# Reading a Helix-and-Strand Surface: A Worked Minibinder Example

The target is a bacterial nucleotidyltransferase domain-containing protein, and the site on it poses a mixed chemical problem. One part is a helix that offers greasy side chains interspersed with polar ones and an arginine. Beside it runs a strand whose backbone can still accept or donate hydrogen bonds, and which carries another arginine and a tyrosine. A binder must bury oil against the first surface while satisfying charge and polarity on the second.

The binder is a 93-residue minibinder that meets this site mainly with its first two helices. Both the structures and the shifts in binding described here are computed by a model from predicted interfaces; nothing has been measured.

Each round introduces one or more mutations into the baseline, meaning the best design so far. A mutation is carried forward only if the predicted binding improves.

Target sequence: MTQKLQLEKVNTIIAEVIRWASYCNNISAIALVGSWARGTARTDSDIDLMFLTPDPSYFKSDRAWIDEIDWKSFGCDVVAWEDKDYGLVWSCHIYLTDETEIEFSFGHFSWASVNPIDAGTLSVVSNGCRILYDPEGLLSQLLKYI

Starting binder sequence, the first baseline: QQLSKEERKEELISELLSLFLTLYSLYQEEVSKMSDDEKKKFLKLIKSVVENNLEYYGISREEIKEYAKSIGDNEAYDDFSEFFEIIEELENQ

Computed backbone of the complex, before any changes:
């Protein structure tokens, strides 16, 4: 299977995530991070999405948003999910029927603070960060320090 | 494998074109189901995705169109041109 066909699938997933996000009033920025952002992804690499929000607990406390994403639009369903709270970031790792794995990470604006820059944040963005949506410049401001 | 500067830029343009057309295709599928307000919100987010990527990477709208032309993909050229006209209309409101 060629890398081009896998990229088309990743773009379809990103497009659906963007569609879903358009119905959310509490998402302030979106970035692709990790190996897909830095161009080193393998065909089985996780898709890592970073969201900035004024209220990460909205997504953590009620998982209804997982069902709002139209997984079937790209031929998948959710098998399972698991989450981890890293303090500044809450992450939800979603496992799909075709073995695709997508990590949704939600952080408050302070995750992207530049005074001071959080060490964990710096590690993530230094390893690849492709801004998808950033109308307030929160992510672009951060990326200037790299 | 090491790519030249022009080859790396061309790969990026190709990836951006693919993403933008995927977004446009999804918009076209959804537009009849959306209220005017929902359509505006979706277009605003799509516009931000397009503009943030073009600005961050220093790629112009014209470079995307010229790439589609260079590979002989008339449908991609027409779709992207149409997509960008829709985005421009939103800018002027």
């Amino acid at each position: 299977m060629t890398q081009k066909l896998q990229l088309e699938k990743v773009n379809t997933i990103i497009a659906e995530v963007i569609r879903w996000a358009s119905y959310c009033n509490n998402i302030s920025a979106i970035a692709l991070v990790g190996s897909w952002a830095r161009g080193t992804a393998r065909t089985d690499s996780d898709i890592d999405l970073m969201f900035l929000t004024p209220d990460p607990s909205y997504f953590k406390s009620d998982r209804a948003w997982i069902d709002e994403i139209d997984w079937k639009s790209f031929g998948c369903d959710v098998v399972a999910w698991e989450d981890k709270d890293y303090g500044l970031v809450w992450s939800c790792h979603i496992y799909l029927t075709d073995e695709t794995e997508i990590e949704f990470s939600f952080g408050h604006f302070s995750w992207a603070s530049v005074n001071p820059i959080d060490a964990g944040t710096l590690s993530v963005v230094s390893n690849g960060c492709r801004i998808l949506y950033d109308p307030e410049g929160l992510l672009s401001q951060l990326l200037k320090y790299i | 494998q090491q790519l030249s500067k022009e080859e790396r830029k061309e790969e990026l343009i190709s990836e951006l074109l693919s993403l933008f057309l995927t977004l446009y295709s999804l918009y076209q599928e959804e537009v009849s189901k959306m209220s005017d307000d929902e359509k505006k919100k979706f277009l605003k987010l799509i516009k931000s995705v397009v503009e943030n990527n073009l600005e961050y990477y220093g790629i112009s709208r014209e470079e995307i169109k010229e790439y589609a032309k260079s590979i002989g993909d008339n449908e991609a050229y027409d779709d992207f041109s149409e997509f960008f006209e829709i985005i421009e209309e939103l800018e002027n409101q």

## K41P

The first round mutates K41, in helix 2 of the binder, to proline. In the baseline this lysine sits only loosely near the target's S22 and N25.

Once K41P is introduced, the binder becomes a much weaker binder by prediction, so the baseline stands. P41 keeps only a slight approach to S22, and the neighboring F42 loses its contact with the target's I18. Proline fits poorly inside a helix, so the likely harm is to the helix that presents F42, more than the loss of the lysine's own weak contacts.

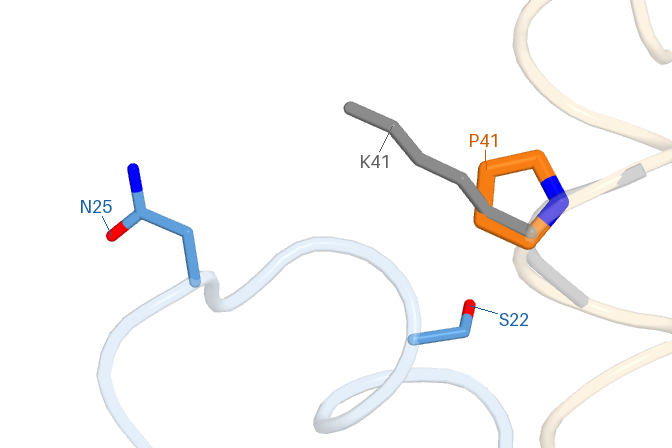
K41P, with the old side chain in gray, the new one in orange, and the target's S22 and N25 in blue. Dashes in these pictures mark polar contacts in a single prediction; the discussion ignores those that don't recur across predictions.

## T22W + L26Q

This round changes two residues of helix 1. T22 lies near the target's N11, T12 and A15 without pressing firmly on them, while L26 rests against A15 and R19.

Logged: T22W + L26Q. Predicted affinity for the target: worsened, by a large margin. The baseline is unchanged. The model cannot place either new side chain with confidence. A bulky indole at 22 and a polar amide in place of a greasy leucine at 26 could each be costly, but the mutations arrive together and the round cannot divide the blame.

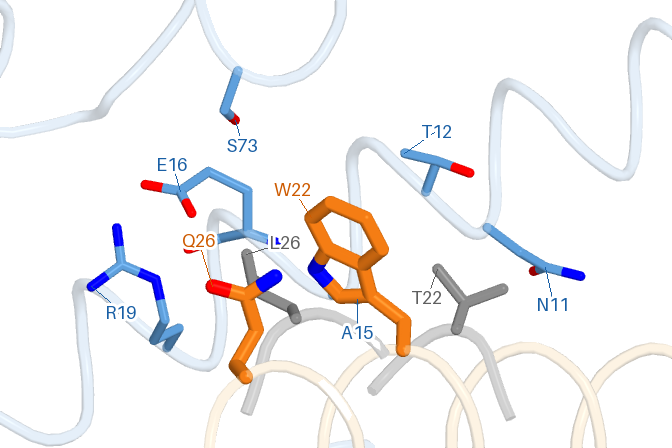
T22W and L26Q beside the target's N11, T12, A15, E16, R19 and S73.

## N53R

N53, in helix 2, reaches the strand. Its side chain hydrogen-bonds to the target's R130 and to the backbone of I131. The mutation puts arginine there.

Relative to the baseline, N53R seems to disfavor complex formation with the target strongly, as the model sees it, and it is not kept. The new side chain has no reliable position in the prediction, and the asparagine's hydrogen bonds are gone. The likely reason is charge: a positive side chain now sits where the target already presents the positive R130.

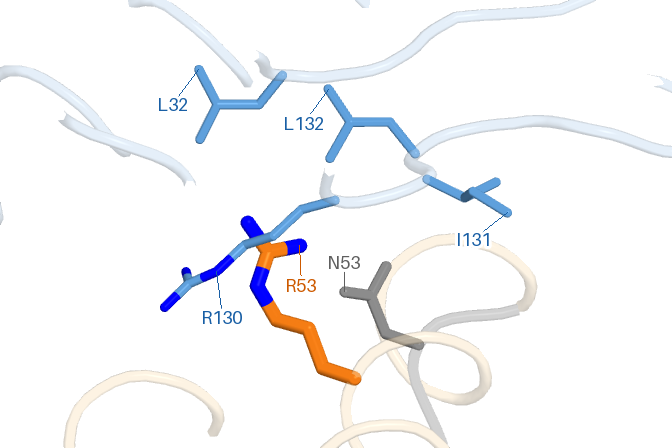
N53R near the target's L32, R130, I131 and L132.

## L16W

L16 is in helix 1, at the margin of the interface, where it only grazes the target's R130. Tryptophan replaces it.

Should L16W be adopted, the target is predicted to be held more weakly, so the baseline remains. W16 does settle against R130, S48 gains a hydrogen bond to the backbone of D134, and N53 now touches I131. Against that, E30 loses R19, M34 loses Y23, and L45 loses A21. Perhaps the large ring is accommodated only at the expense of these other contacts.

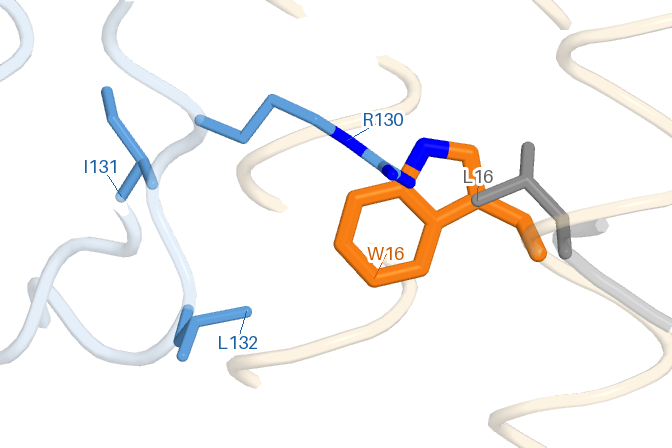
L16W with the target's R130, I131 and L132.

## E30D

E30, toward the end of helix 1, lies against the target's R19. Aspartate keeps the negative charge on a shorter side chain.

Once E30D is introduced, the binder becomes a weaker binder in the model's estimate, and the mutation is dropped. This happens even though D30 forms a salt bridge with R19 and L19 gains contact with A15. Elsewhere M34 lets go of Y23, and F42 loses I18 and S22. The shorter acid may reach its partner only by disturbing this packing, which the salt bridge does not appear to repay.

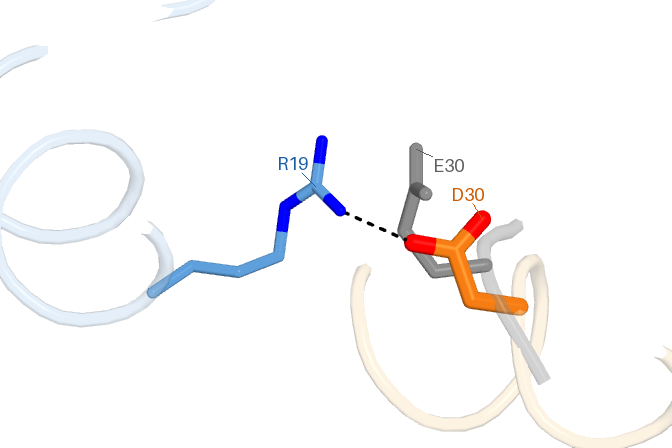
E30D facing the target's R19.

## L19T

L19 sits in helix 1 and packs on the target's N11 and I14. Threonine is smaller and partly polar.

Logged: L19T. Predicted affinity for the target: worsened, again by a large margin. The baseline does not move. T19 has no dependable placement in the model, and the leucine's packing disappears. A plausible reading is that a short side chain with a hydroxyl cannot replace the greasy surface that leucine lays over I14.

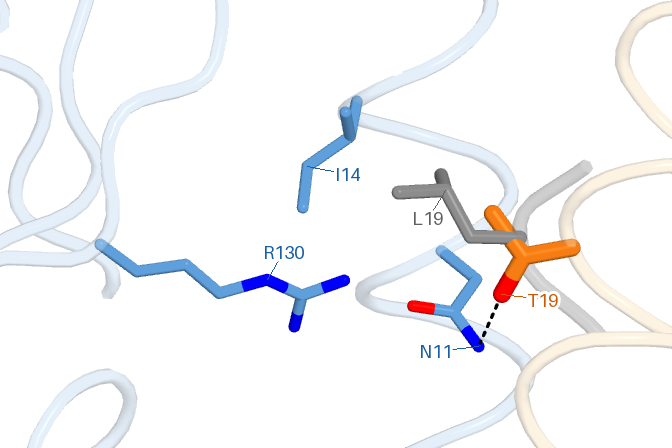
L19T near the target's N11, I14 and R130.

## L19F

The same leucine, with the same contacts to N11 and I14, is now exchanged for phenylalanine, which is larger and fully hydrophobic.

Relative to the baseline, L19F seems to favor complex formation with the target in the prediction, and it becomes part of the new baseline. F19 packs on the same N11 and I14. Around it, E30 forms a salt bridge with R19, K41 packs on S22, and Y56 packs on R130, while S18 gives up its hydrogen bond to N11 and L23 its contact with I18. Set beside L19T, the result suggests that this position rewards hydrophobic bulk.

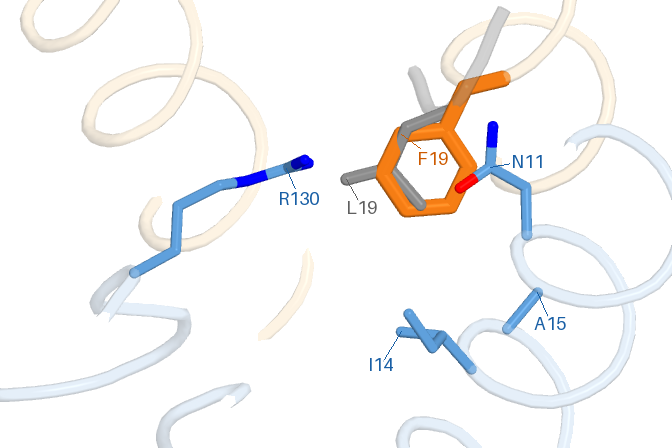
L19F packed near the target's N11, I14, A15 and R130.

## N92K

N92 lies in helix 4, next to the binder's C-terminus, and has no lasting contact with the target. Lysine adds a positive charge there.

Should N92K be adopted, the target is expected to be held about equally tightly, so the baseline stays as it is. K92 makes no lasting contact either. A change this far from the interface has little to act on.

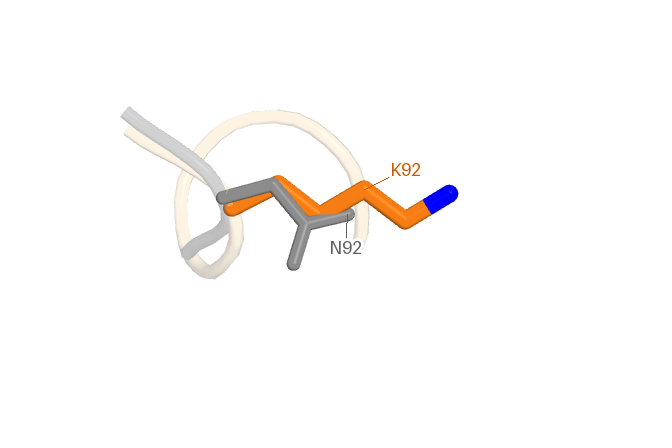
N92K, at a position with no target residue close enough to be drawn.

## K41G

In the current baseline K41 is better engaged than it was at the outset: it packs on the target's S22 and hydrogen-bonds to the backbone of C24. Glycine removes the side chain entirely.

Once K41G is introduced, the binder becomes a weaker binder, according to the model, and the lysine is retained. G41 has no steady contact. L23 regains I18, N52 and Y56 gain hydrogen bonds to the backbones of D134 and C129, but E30 loses its salt bridge with R19 and its hydrogen bond to Y23, and F42 loses I18. Like proline, glycine is a poor helix former and cannot supply lysine's contacts, so either effect may contribute.

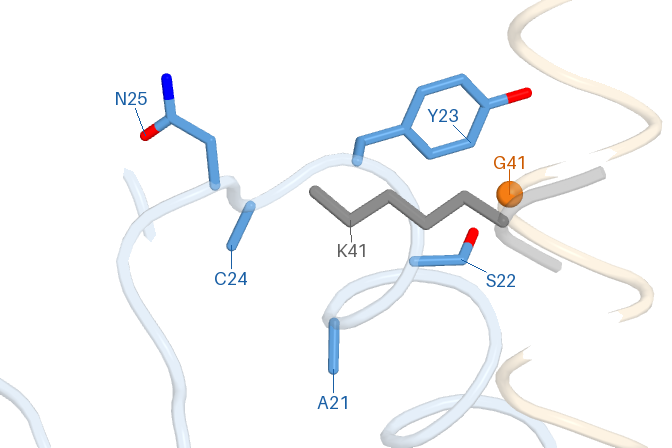
K41G alongside the target's A21, S22, Y23, C24 and N25.

## N53Q

Position 53 returns. In this baseline, N53 hydrogen-bonds to the target's R130. Glutamine keeps the neutral amide and extends it by one carbon.

Logged: N53Q. Predicted affinity for the target: improved. The baseline now carries L19F and N53Q. Q53 keeps the hydrogen bond to R130 and adds one to the backbone of I131, and Y56 gains one to the backbone of A37. The extra length probably helps a neutral, polar group serve both partners, without the positive charge that N53R brought.

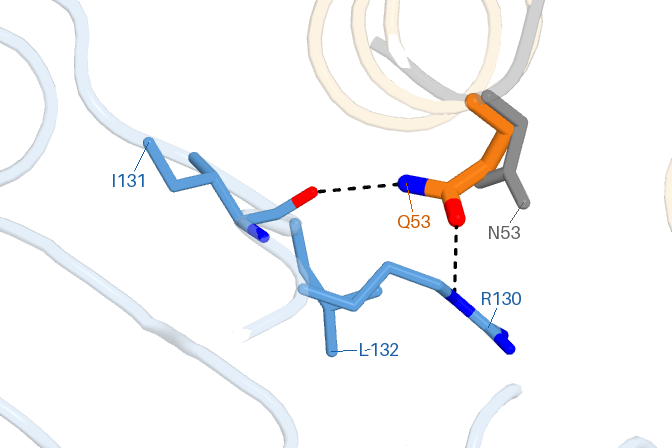
N53Q reaching toward the target's R130, I131 and L132.

## E30I + S48D

E30 now packs on R19, forms a salt bridge with it, and hydrogen-bonds to Y23. S48, in helix 2, packs on the target's Y133. The first becomes a greasy isoleucine, the second a charged aspartate.

Relative to the baseline, E30I + S48D seems to leave predicted complex formation with the target roughly unaffected, and neither mutation is kept. I30 still packs on R19 but loses the polar contacts. D48 keeps Y133 and gains a hydrogen bond to the backbone of D134. T22 picks up N11 and T12, N52 hydrogen-bonds to the backbone of L132, and Y56 loses its bond to A37. Losses and gains may offset each other, though the pair cannot show what each mutation does alone.

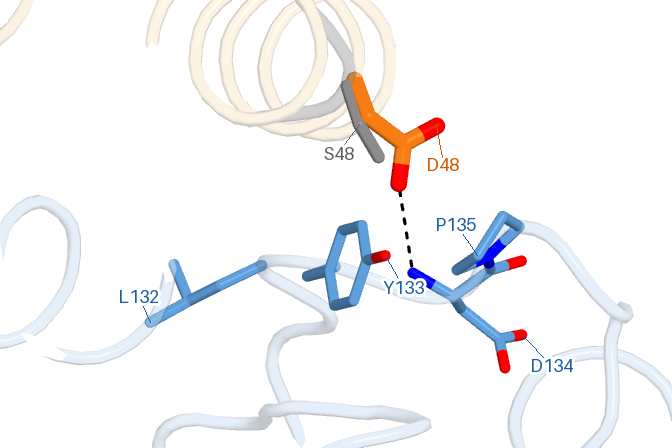
S48D from this pair, with the target's L132, Y133, D134 and P135.

## E38D

E38, in helix 2, packs on the target's Y23. Aspartate is the same acid with a shorter reach.

Should E38D be adopted, the target is predicted to be held about as tightly as before, and the baseline is unchanged. D38 only brushes Y23, while N52 gains a hydrogen bond to the backbone of L132. The contact between E38 and Y23 therefore appears to contribute little by itself.

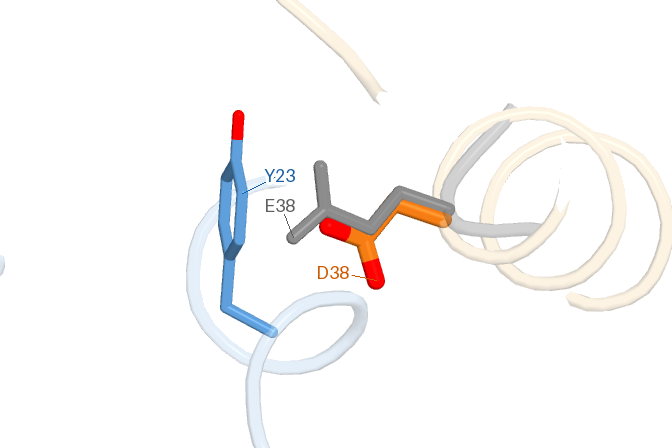
E38D and the target's Y23.

## Y57W

Y57, farther along helix 2, both packs on the target's R130 and hydrogen-bonds to it. Tryptophan is also aromatic, and larger.

Once Y57W is introduced, the binder becomes neither a clearly tighter nor a clearly weaker binder in the prediction, so tyrosine stays. W57 still packs on R130, but the hydrogen bond is gone. An aromatic face against the positive arginine may be the larger part of what this position offers.

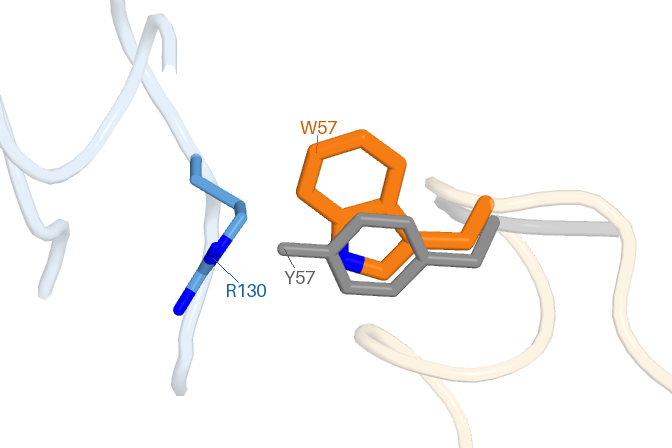
Y57W against the target's R130.

## S48T

S48 is changed on its own this time. It packs on the target's Y133, and threonine adds a methyl group while keeping the hydroxyl.

Logged: S48T. Predicted affinity for the target: maintained, near enough, and the baseline holds. T48 still packs on Y133. N52 gains a hydrogen bond to the backbone of L132, while V49 loses the one its own backbone made with the backbone of L132. With size and polarity so little altered, a small effect is unsurprising.

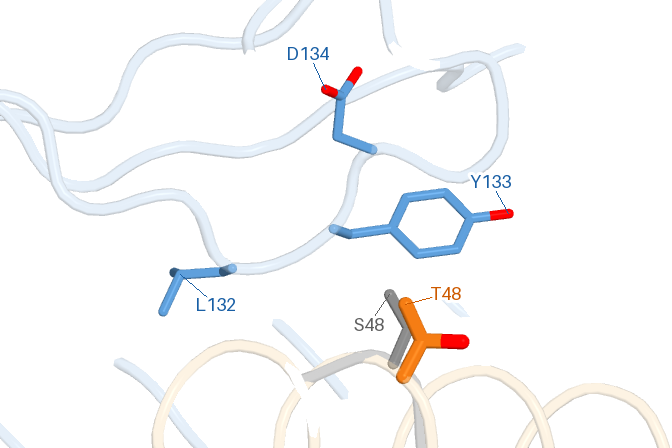
S48T with the target's L132, Y133 and D134.

## L23F + L45M

Two greasy residues change together. L23, in helix 1, packs on the target's A15 and I18. L45, in helix 2, packs on I18, A21, S22 and Y133.

Relative to the baseline, L23F + L45M seems to favor complex formation with the target in the model, and both mutations join L19F and N53Q in the baseline. F23 keeps A15 and I18 and adds I14; M45 keeps all of its leucine's partners. The gain comes despite E30 losing its salt bridge with R19 and its hydrogen bond to Y23, and Y56 its bond to A37. Broader hydrophobic packing is the likely theme, but the round does not isolate either mutation.

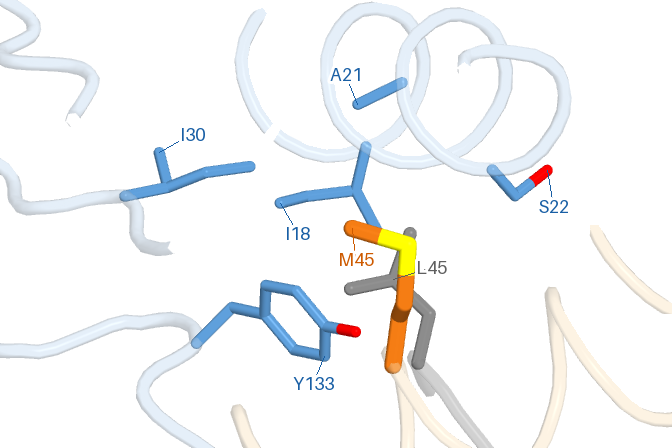
L45M from this pair, among the target's I18, A21, S22, I30 and Y133.

## K5P

K5 lies near the binder's N-terminus, in helix 1, and has no lasting contact with the target. Proline takes its place.

Should K5P be adopted, the target is expected to be held about equally tightly, and the baseline stays. P5 also makes no lasting contact. Proline's awkwardness in a helix probably matters less here, near the chain's end and away from the target.

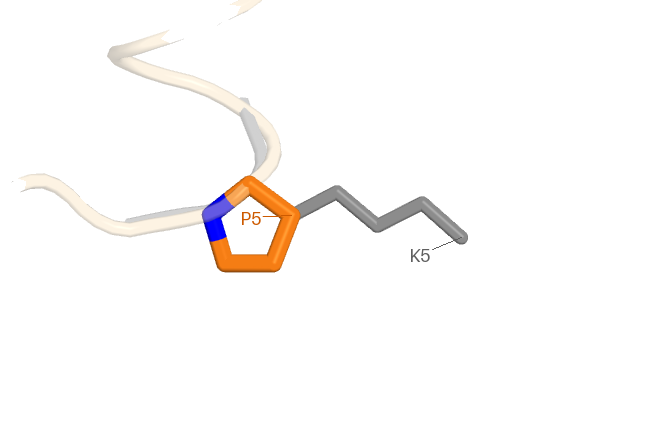
K5P, at a position with no target residue close enough to be drawn.

## E38Q

E38 still packs on the target's Y23. Glutamine keeps the length but trades the negative charge for a neutral amide.

Once E38Q is introduced, the binder becomes neither appreciably tighter nor weaker by prediction, and glutamate is retained. Q38 keeps Y23 and gains hydrogen bonds to S22, at both its side chain and its backbone. These new bonds bring no clear predicted benefit, and the contacts alone do not explain why.

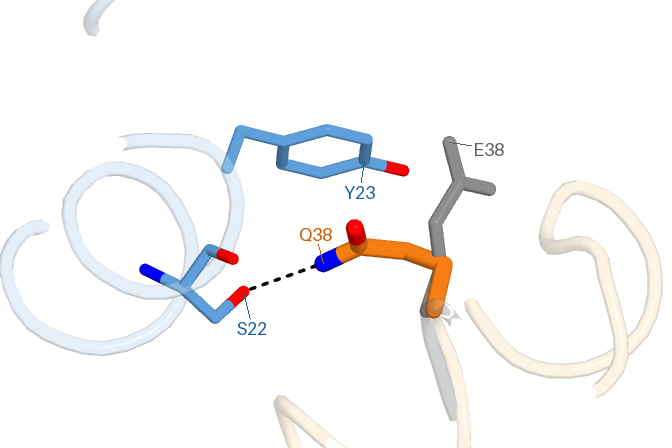
E38Q with the target's S22 and Y23.

## E30H + E38Q

The glutamine at 38 is tried again, now with histidine at 30. In the baseline E30 packs on the target's R19 and E38 on Y23.

Logged: E30H + E38Q. Predicted affinity for the target: maintained, or close to it. Neither mutation enters the baseline. H30 still packs on R19, and Q38 makes the same bonds to S22 while keeping Y23, but M34 loses Y23. Since E38Q alone is also nearly neutral, histidine at 30 seems to add no clear effect in its company.

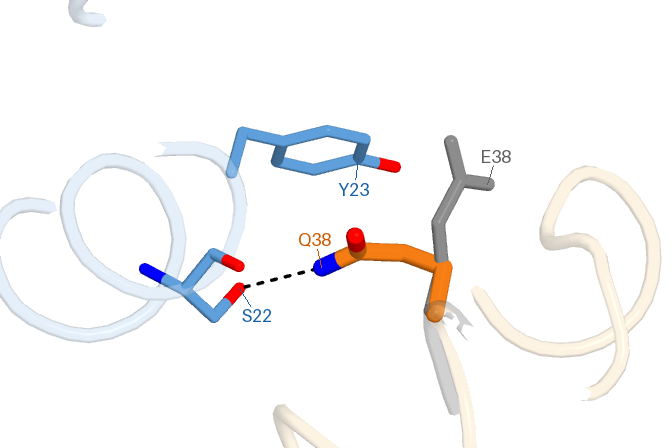
E38Q from this pair, with the target's S22 and Y23.

## S48N + Y56Q

S48 now hydrogen-bonds to the backbone of the target's L132 and packs on Y133; Y56 packs on R130. Both become amides.

Relative to the baseline, S48N + Y56Q seems to leave predicted complex formation with the target much as it was, and the baseline is kept. N48 packs on Y133 and P135 and hydrogen-bonds to the backbone of D134, while Q56 does so to the backbones of C129 and I131. F19 gains R130, V49 gains Y133, and N52 bonds to the backbone of L132. In exchange, F23 loses I14, V49 its backbone bond with L132, and Y57 its hydrogen bond to R130. New polar contacts may simply balance lost ones, with the two mutations' shares unresolved.

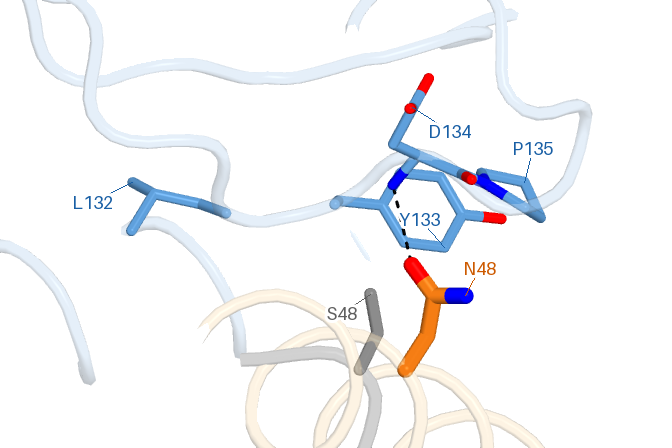
S48N from this pair, near the target's L132, Y133, D134 and P135.

## The Best Design

The best design is the baseline carrying L19F, L23F, L45M and N53Q. It is predicted to bind far better than the starting design, and the model is confident in its interface.

Final binder sequence: QQLSKEERKEELISELLSFFLTFYSLYQEEVSKMSDDEKKKFLKMIKSVVENQLEYYGISREEIKEYAKSIGDNEAYDDFSEFFEIIEELENQ

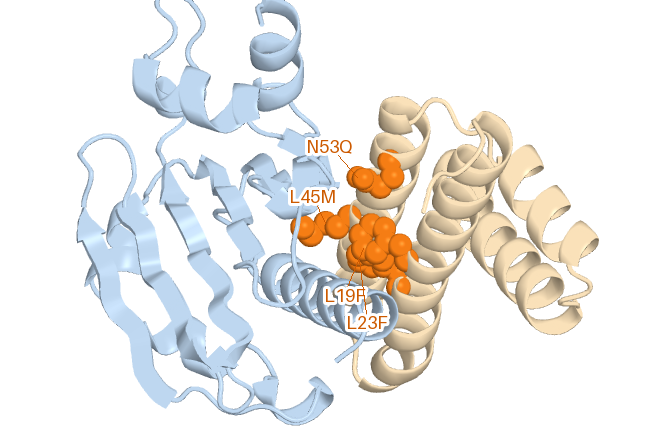
The whole final complex, target in pale blue and binder in pale orange, with the side chains that differ from the start shown as orange spheres.

## What This Target Wants from a Binder

The predictions favor a hydrophobic core laid across the target's helix. Position 19 gives the clearest evidence: phenylalanine is preferred to leucine, and threonine is strongly disfavored, over N11 and I14. Positions 23 and 45 appear to want large, greasy side chains against I14, A15, I18, A21 and Y133, although F23 and M45 were only tried together. L26 and F42 extend this surface; their contacts suggest keeping them hydrophobic, but neither was tested alone.

At the strand, position 53 favors a neutral amide long enough to reach both R130 and the backbone of I131. Glutamine suits it better than asparagine, and arginine is predicted to be very costly beside R130. Position 57 accepts either aromatic tried against that same arginine.

Position 41 favors lysine, which touches S22 and the backbone of C24. Proline and glycine are both disfavored there, a caution against helix-weakening residues in the middle of helix 2. Tryptophan at 16 is also best avoided, despite the contact it gains.

Other positions are more forgiving. Position 38 tolerates aspartate or glutamine, and 48 tolerates threonine, with aspartate and asparagine neutral only as parts of pairs. Position 30 is less simple: aspartate was disfavored in the starting design, while isoleucine and histidine were neutral in later baselines, each alongside another mutation. Positions 5 and 92, away from the target, offer little leverage. The broader lesson is that an added hydrogen bond or salt bridge is not a predicted gain in itself; what counts is whether the packing around it survives.